Nanobody mutations against a RelE/ParE family toxin

A phenylalanine, followed on its strand by a proline and a tyrosine, marks the binding site on this target, a type II toxin-antitoxin system RelE/ParE family toxin from Pseudomonadota. The binder is a 113-residue nanobody. Every structure and every effect on binding described here is computed, and none is measured.

Target sequence: MGTAQSQKYLLELRRIIRLLADTPSLGKFRADIGLDILSFPYVSHVIYYVVHEQQLVVFGVLHKRMMPLNHLAEREVI

Starting nanobody: QVQLQESGGGLVQAGGSLRLSCAASGNPDETYLMGWYRQAPGKEREFVAAIYDDGDATYADSVKGRFTISRDNAKNTVYLQMNSLKPEDTAVYYCASIEYDYWGQGTQVTVSS

Computed backbone of the complex, before any changes:
């Protein structure tokens, strides 16, 4: 990934995170991963988050071909 | 890039109904998450409803039970059925391709008491 494409991806990721902070209900609940966990797809990745004390907490951004339980086990932190 | 065209706005009395349409053209890959926002004079634009390409939908609390978002993927069109309209629903309604940040030009909805 070139420097210009990396900068574009990071700017868009920031925009999506801001969008989710403003409207957390846009994500889909993922009861298969855990209670109150939400996911939102973006390009080739999926953003995983919860709303905690009225704040958006992103705890994972995984490629959409990854199995979330294999990479979001109990050791996952934000 | 996808282009979005809203229609169906107008003047309606409180308690009435309107159906908004949003026709998408150009790029079907940019319509995964479509939705409606609205902006009343002097207020910030606010979320109304969104729908994924599989029909899964979410709503702002202020419109739950009164508004229904739907889509016809064969026509690349998203609809907002607005029932039990209130004067506070008066706004310009914008169709959006939400994750790609593309917007229509807006359609005015005016609800008189």
């Amino acid at each position: 990934m070139g420097t210009a494409q990396s900068q574009k991806y990071l700017l868009e990721l920031r925009r999506i995170i801001r969008l989710l902070a403003d409207t957390p209900s846009l994500g889909k609940f993922r009861a298969d991963i855990g209670l109150d966990i939400l996911s939102f797809p973006y390009v080739s990745h999926v953003i995983y988050y919860v709303v905690h004390e009225q704040q958006l907490v992103v705890f994972g951004v995984l490629h959409k071909r990854m199995m979330p339980l294999n990479h979001l086990a109990e050791r996952e932190v934000i | 890039q996808v282009q979005l065209q809203e229609s169906g706005g107008g003047l309606v009395q409180a308690g009435g109904s309107l159906r908004l349409s949003c026709a998408a053209s150009g790029n079907p890959d940019e319509t995964y998450l479509m939705g409606w926002y609205r902006q009343a004079p002097g207020k910030e634009r606010e979320f109304v409803a969104a729908i994924y390409d599989d029909g899964d939908a979410t709503y702002a609390d202020s419109v739950k039970g009164r508004f229904t978002i739907s889509r016809d993927n064969a026509k690349n069109t998203v609809y907002l059925q607005m029932n039990s309209l209130k004067p506070e629903d008066t706004a310009v309604y914008y169709c959006a391709s939400i994750e790609y940040d593309y917007w229509g030009q807006g359609t005015q909805v005016t609800v008189s008491s």

Numbering is sequential along each chain and follows no antibody scheme. In the starting design, the first running best, nanobody L33 and E99 lie against that phenylalanine, target F40. Framework F47, CDR2 T58 and CDR3 I98 gather around target L26, while CDR2 residues Y52, D54 and D56 meet target K28.

Note on Y52->F, I98->Q, Y100->R and D101->P together: predicted affinity weakens sharply. The mutations remove the hydroxyl of Y52, which hydrogen bonds to the target's L26 backbone, put a polar group where I98 meets target L19 and L26, and alter both residues beside target R15. The mutant has no reliable modelled placement, so the damage cannot be apportioned.

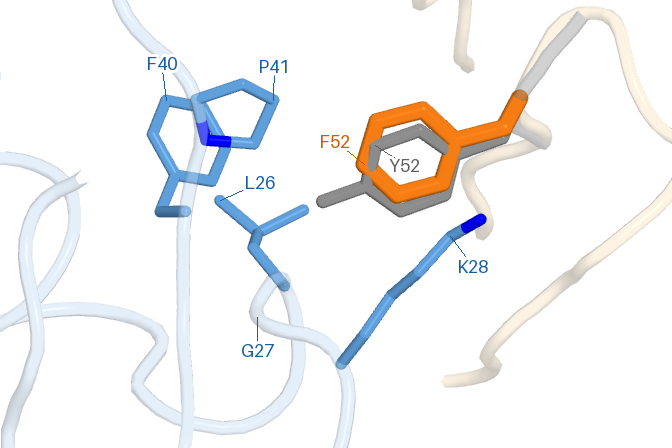
Y52->F laid onto the earlier design's pose near target L26, K28 and P41, with the old side chain gray, the new one orange and target residues blue. Here and below, any dashes link polar atoms that lie close in one sampled model; the text follows the consensus of the predictions, so the two can differ.

Given D56->Y, predicted binding to the target rises. Aspartate at this CDR2 position only rests against target K28. Tyrosine keeps that contact and adds a hydrogen bond to the target's F29 backbone, probably thanks to its longer reach. This mutant becomes the running best.

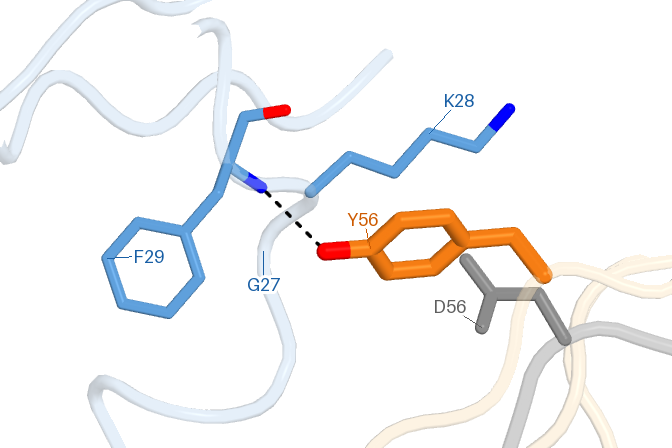
D56->Y beside target G27, K28 and F29.

The short version for Y32->W, L33->M, Y52->M and E99->W: much worse binding is expected. In the running best, Y32 and L33 of CDR1 cover target P41 and F40, Y52 bonds to the target's L26 backbone, and the E99 backbone bonds to target R15. No dependable complex emerges to show which mutation is responsible.

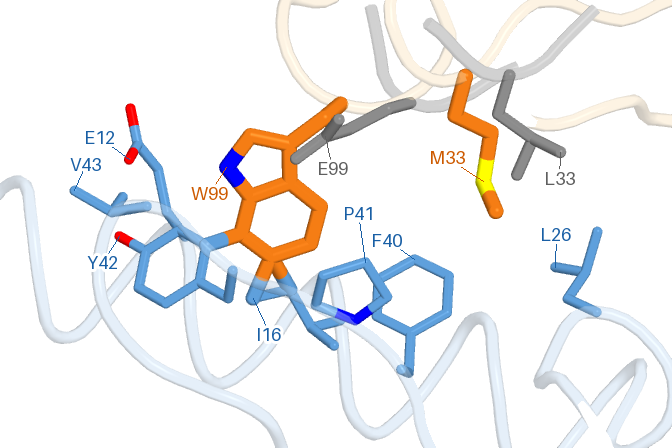
E99->W and L33->M with target I16, L26 and F40 through V43.

With Y32->R, L33->Y, Y56->V and T58->V on the binder, computed affinity falls far below the running best. Valine side chains cannot make the hydrogen bonds that Y56 and T58 form with the target backbone at F29 and S25, and tyrosine adds bulk against target F40. Either could matter, but the mutant's position is too uncertain to tell.

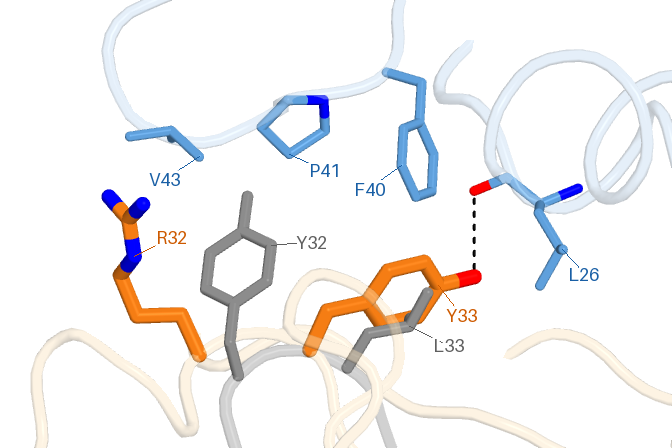
L33->Y and Y32->R near target L26, F40, P41 and V43.

The mutation Y59->H leaves predicted affinity about as it is. Y59 in CDR2 only grazes target S25, and histidine finds no lasting contact. Elsewhere, I98 picks up target L19 while T58 slips off target L26. The position looks peripheral, and the mutation is not kept.

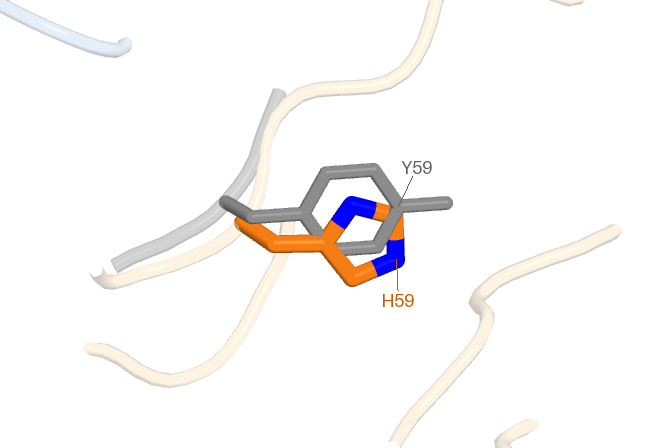
Y59->H, with no target residue near enough to draw.

Modelled binding, given Y56->F, drops. The ring still lies against target K28, but without the hydroxyl the bond to the target's F29 backbone is gone. This suggests that tyrosine's advantage here depends on that hydrogen bond, and Y56 stays.

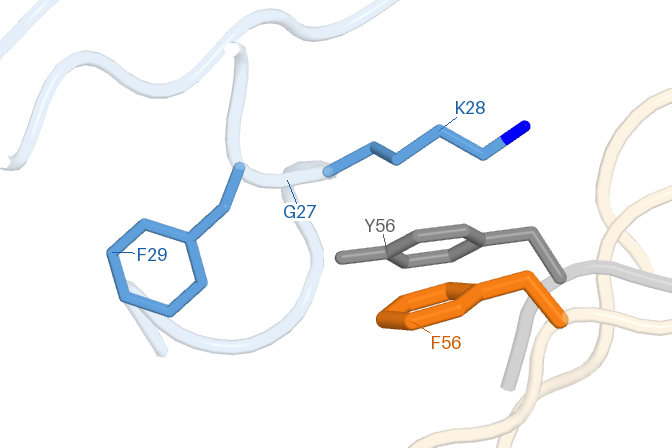
Y56->F beside target G27, K28 and F29.

For P28->I, Y52->F, D53->S and Y56->D, the prediction in short is much worse binding. Nanobody P28 and D53 have no stable target contacts, whereas both tyrosines flank target K28 and bond to the nearby backbone. Losing the tyrosines is the likelier cause, though there is no trustworthy structure to confirm it.

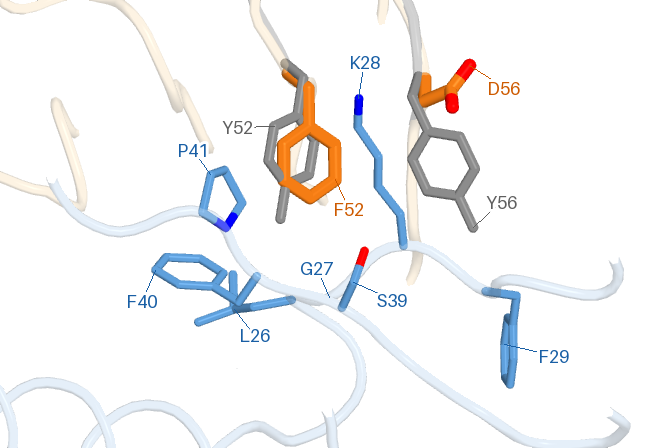
Y52->F and Y56->D laid onto the earlier design's pose, with target L26 through F29 and S39 through P41.

Mutant L33->W has greatly decreased predicted affinity relative to the running best. Leucine sits against target F40, and this single mutation leaves the nanobody without a convincing fit. The space probably cannot hold an indole ring.

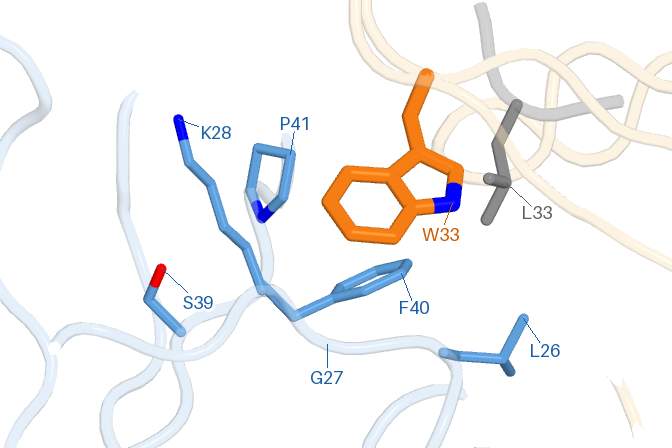
L33->W among target L26 through K28 and S39 through P41.

Note on E99->W alone: it greatly improves predicted affinity. In the running best, this CDR3 glutamate offers only a backbone hydrogen bond to target R15. Tryptophan retains it, spreads across target F40, P41, Y42 and V43, and bonds to the P41 backbone. A broad ring with an NH donor appears well suited to this mostly nonpolar patch. The mutation is carried forward, and its earlier poor showing presumably reflects the mutations that accompanied it.

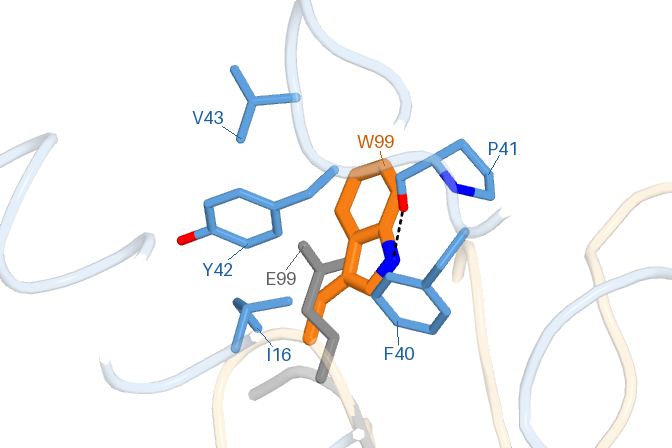
E99->W with target I16 and F40 through V43.

Given Y32->E, computed binding stays roughly level. Neither side chain holds a contact with the target in this setting, which may explain the indifference. The running best keeps Y32.

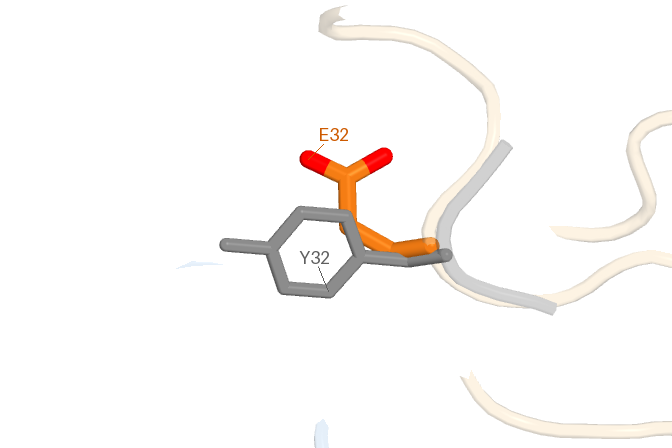
Y32->E, with no target residue within drawing distance.

The short version for T58->Y: far worse predicted binding. Threonine nestles against target S25 and L26 and bonds to the S25 backbone. The mutant cannot be placed with confidence, plausibly because tyrosine is too long for so close an approach.

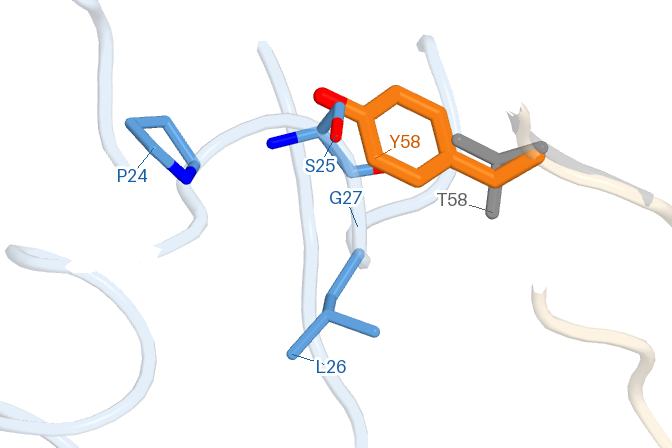
T58->Y laid onto the earlier design's pose beside target P24 through G27.

With Y52->Q, D54->I, Y56->K and W99->D, modelled affinity is far lower than that of the running best. The set removes the D54 salt bridge to target K28, brings a like charge near that lysine, and takes the tryptophan off the target's F40 to V43 patch. No clear binding mode survives, and the effects cannot be separated.

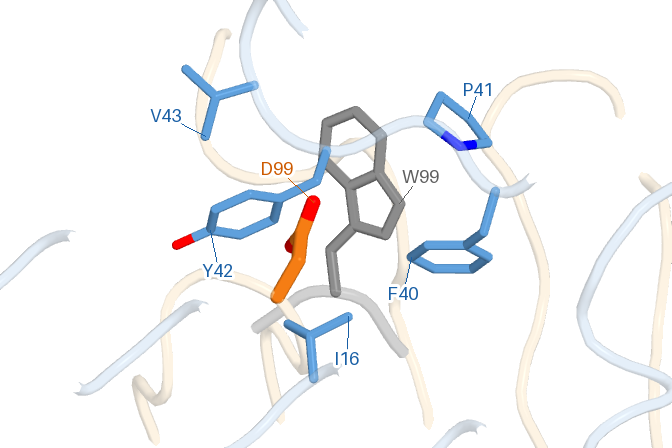
W99->D with target I16 and F40 through V43.

On its own, Y52->V severely weakens predicted affinity. Tyrosine spans target K28 and P41 while bonding to the target's L26 backbone. The mutant yields no reliable complex, likely because valine has neither the reach nor a polar group.

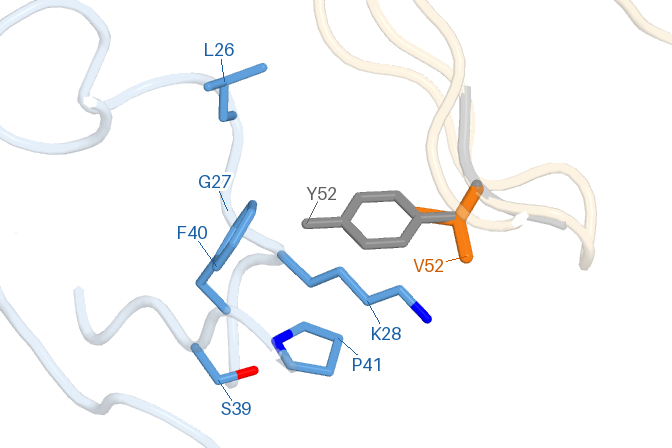
Y52->V laid onto the earlier design's pose near target L26, K28, S39 and P41.

Given Y32->E, L33->V, I98->V and D101->L, predicted binding rises. E32 now touches target P41 and forms a salt bridge with target K64. V33 adds target P41 to the existing F40 contact, and V98 adds target F40 to L26. Where D101 only brushed target R15, L101 makes a nonpolar contact with target L19. Nanobody Y52 also gains a bond to the target's K28 backbone, and Y100 rests against target Y42 and bonds to it. The smaller valines may let the surfaces settle closer, but no single mutation can be credited. All four enter the running best.

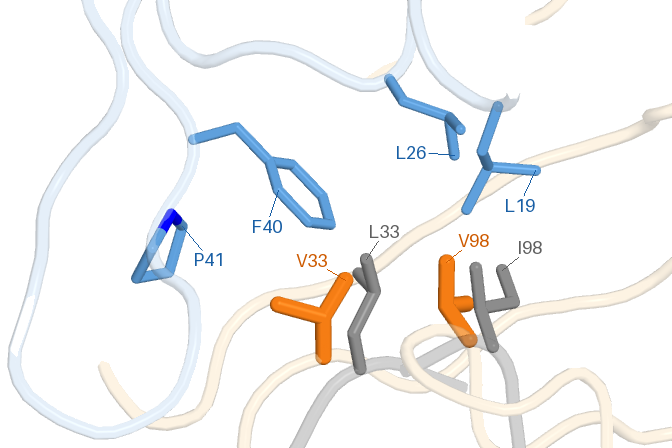
I98->V and L33->V with target L19, L26, F40 and P41.

For T58->Y in this new background, the expectation is much worse binding. Threonine still holds target S25 and L26 in the running best, and the tyrosine mutant again has no credible placement. The repeat points to a local shortage of room.

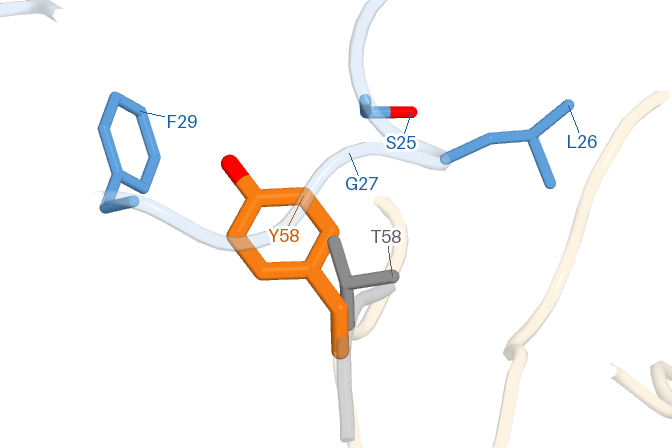
T58->Y near target S25, L26, G27 and F29.

The reversion E32->Y roughly matches the running best in computed affinity. It gives up target P41 and the salt bridge to target K64, and V33 and V98 lose their added contacts. Those interactions therefore seem dispensable, and the earlier gain probably lies among the other three mutations. E32 stays.

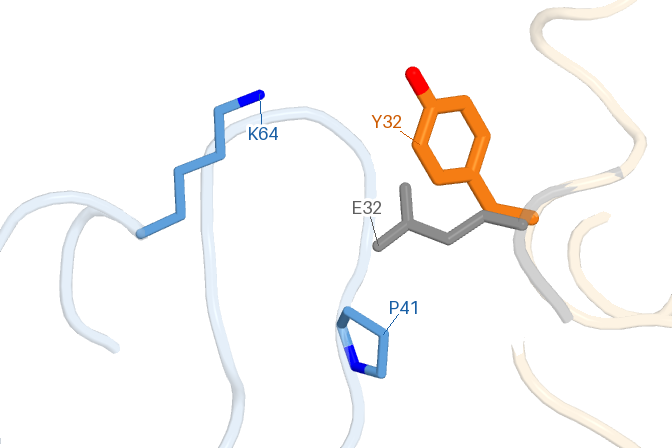
E32->Y with target P41 and K64.

Note on Y52->H: predicted affinity is left about as it is. Tyrosine here bonds to the target backbone at L26, K28 and S39 and touches target K28 and P41. Histidine keeps the L26 bond and lies against target G27 and K28. Set beside the valine result, this suggests that a ring able to make the L26 bond is enough. Y52 is retained.

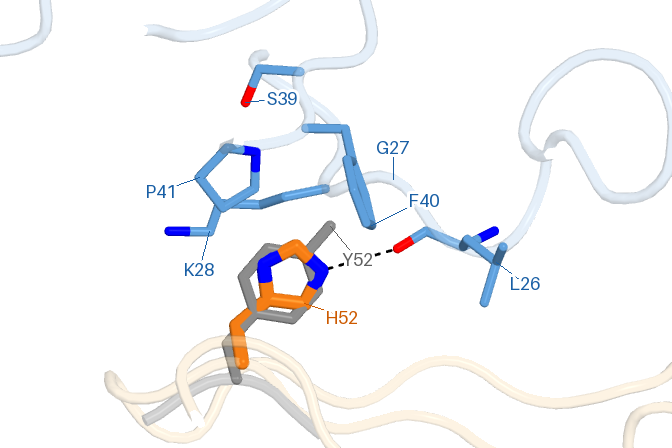
Y52->H among target L26 through K28 and S39 through P41.

Given A50->S, Y59->H, Y100->V and L101->K, modelled binding drops. Nanobody positions 50 and 59 are marginal both before and after. V100 loses the tyrosine's packing and hydrogen bond with target Y42, and K101 still reaches target L19 but brings a charge to a nonpolar contact. T58 also loses target L26. The CDR3 mutations are plausible causes, though neither is isolated.

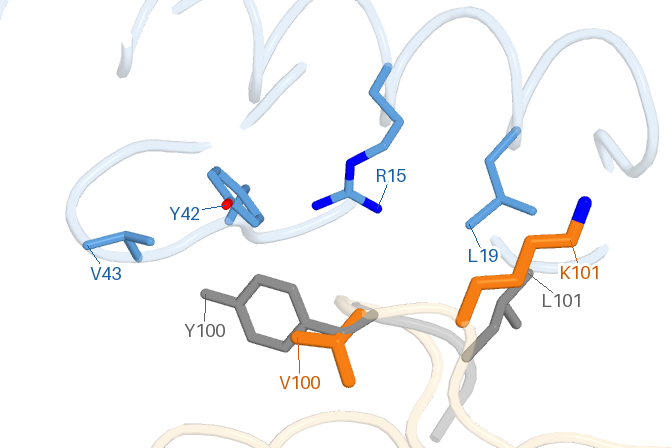
Y100->V and L101->K with target R15, L19, Y42 and V43.

The short version for D54->Q, T58->P, Y59->E and Y100->W: worse binding is predicted. Q54 forfeits the salt bridge to target K28, P58 keeps target L26 but loses the S25 bond, E59 makes no lasting contact, and W100 trades target Y42 for R15. The Y56 bond to target F29 and the CDR1 contacts with target P41 also vanish, suggesting a general loosening.

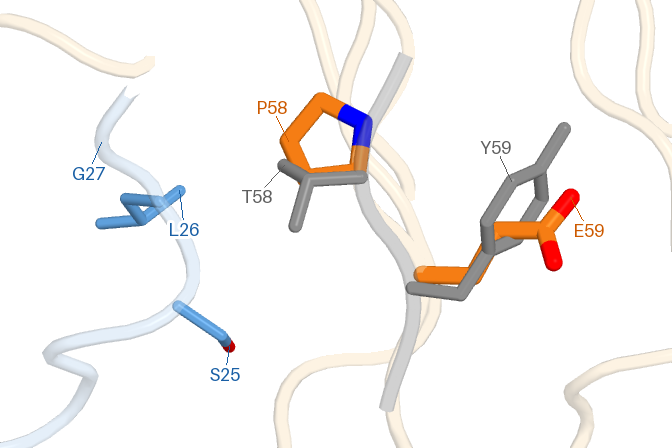
T58->P and Y59->E beside target S25, L26 and G27.

The best design overall carries Y32->E, L33->V, D56->Y, I98->V, E99->W and D101->L. It is predicted to bind far better than the start, with a confidently modelled interface.

Final nanobody: QVQLQESGGGLVQAGGSLRLSCAASGNPDETEVMGWYRQAPGKEREFVAAIYDDGYATYADSVKGRFTISRDNAKNTVYLQMNSLKPEDTAVYYCASVWYLYWGQGTQVTVSS

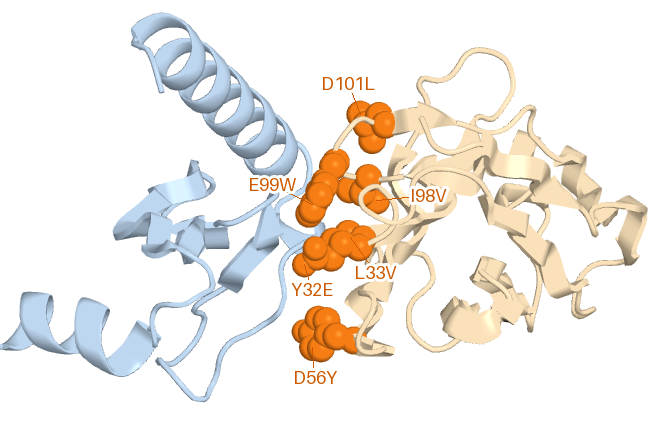
The whole final complex, with the target pale blue, the nanobody pale orange and side chains that differ from the start as orange spheres.

The predictions favor a binder that covers the target's F40 to V43 patch and hydrogen bonds to its backbone from S25 to F29. Tryptophan at nanobody position 99 gives the largest predicted gain. In CDR2 they favor tyrosine with its hydroxyl at 56, a hydrogen-bonding ring such as tyrosine or histidine at 52, and a compact threonine at 58. Support is weaker, coming from combined mutations, for valines at 33 and 98, aspartate at 54 facing target K28, tyrosine at 100 against target Y42, and leucine at 101 against target L19.

Nanobody positions 32 and 59 tolerate the single mutations tried. The predictions argue against a bulky aromatic at 33 or 58, a short nonpolar side chain at 52, and removal of the hydroxyl at 56.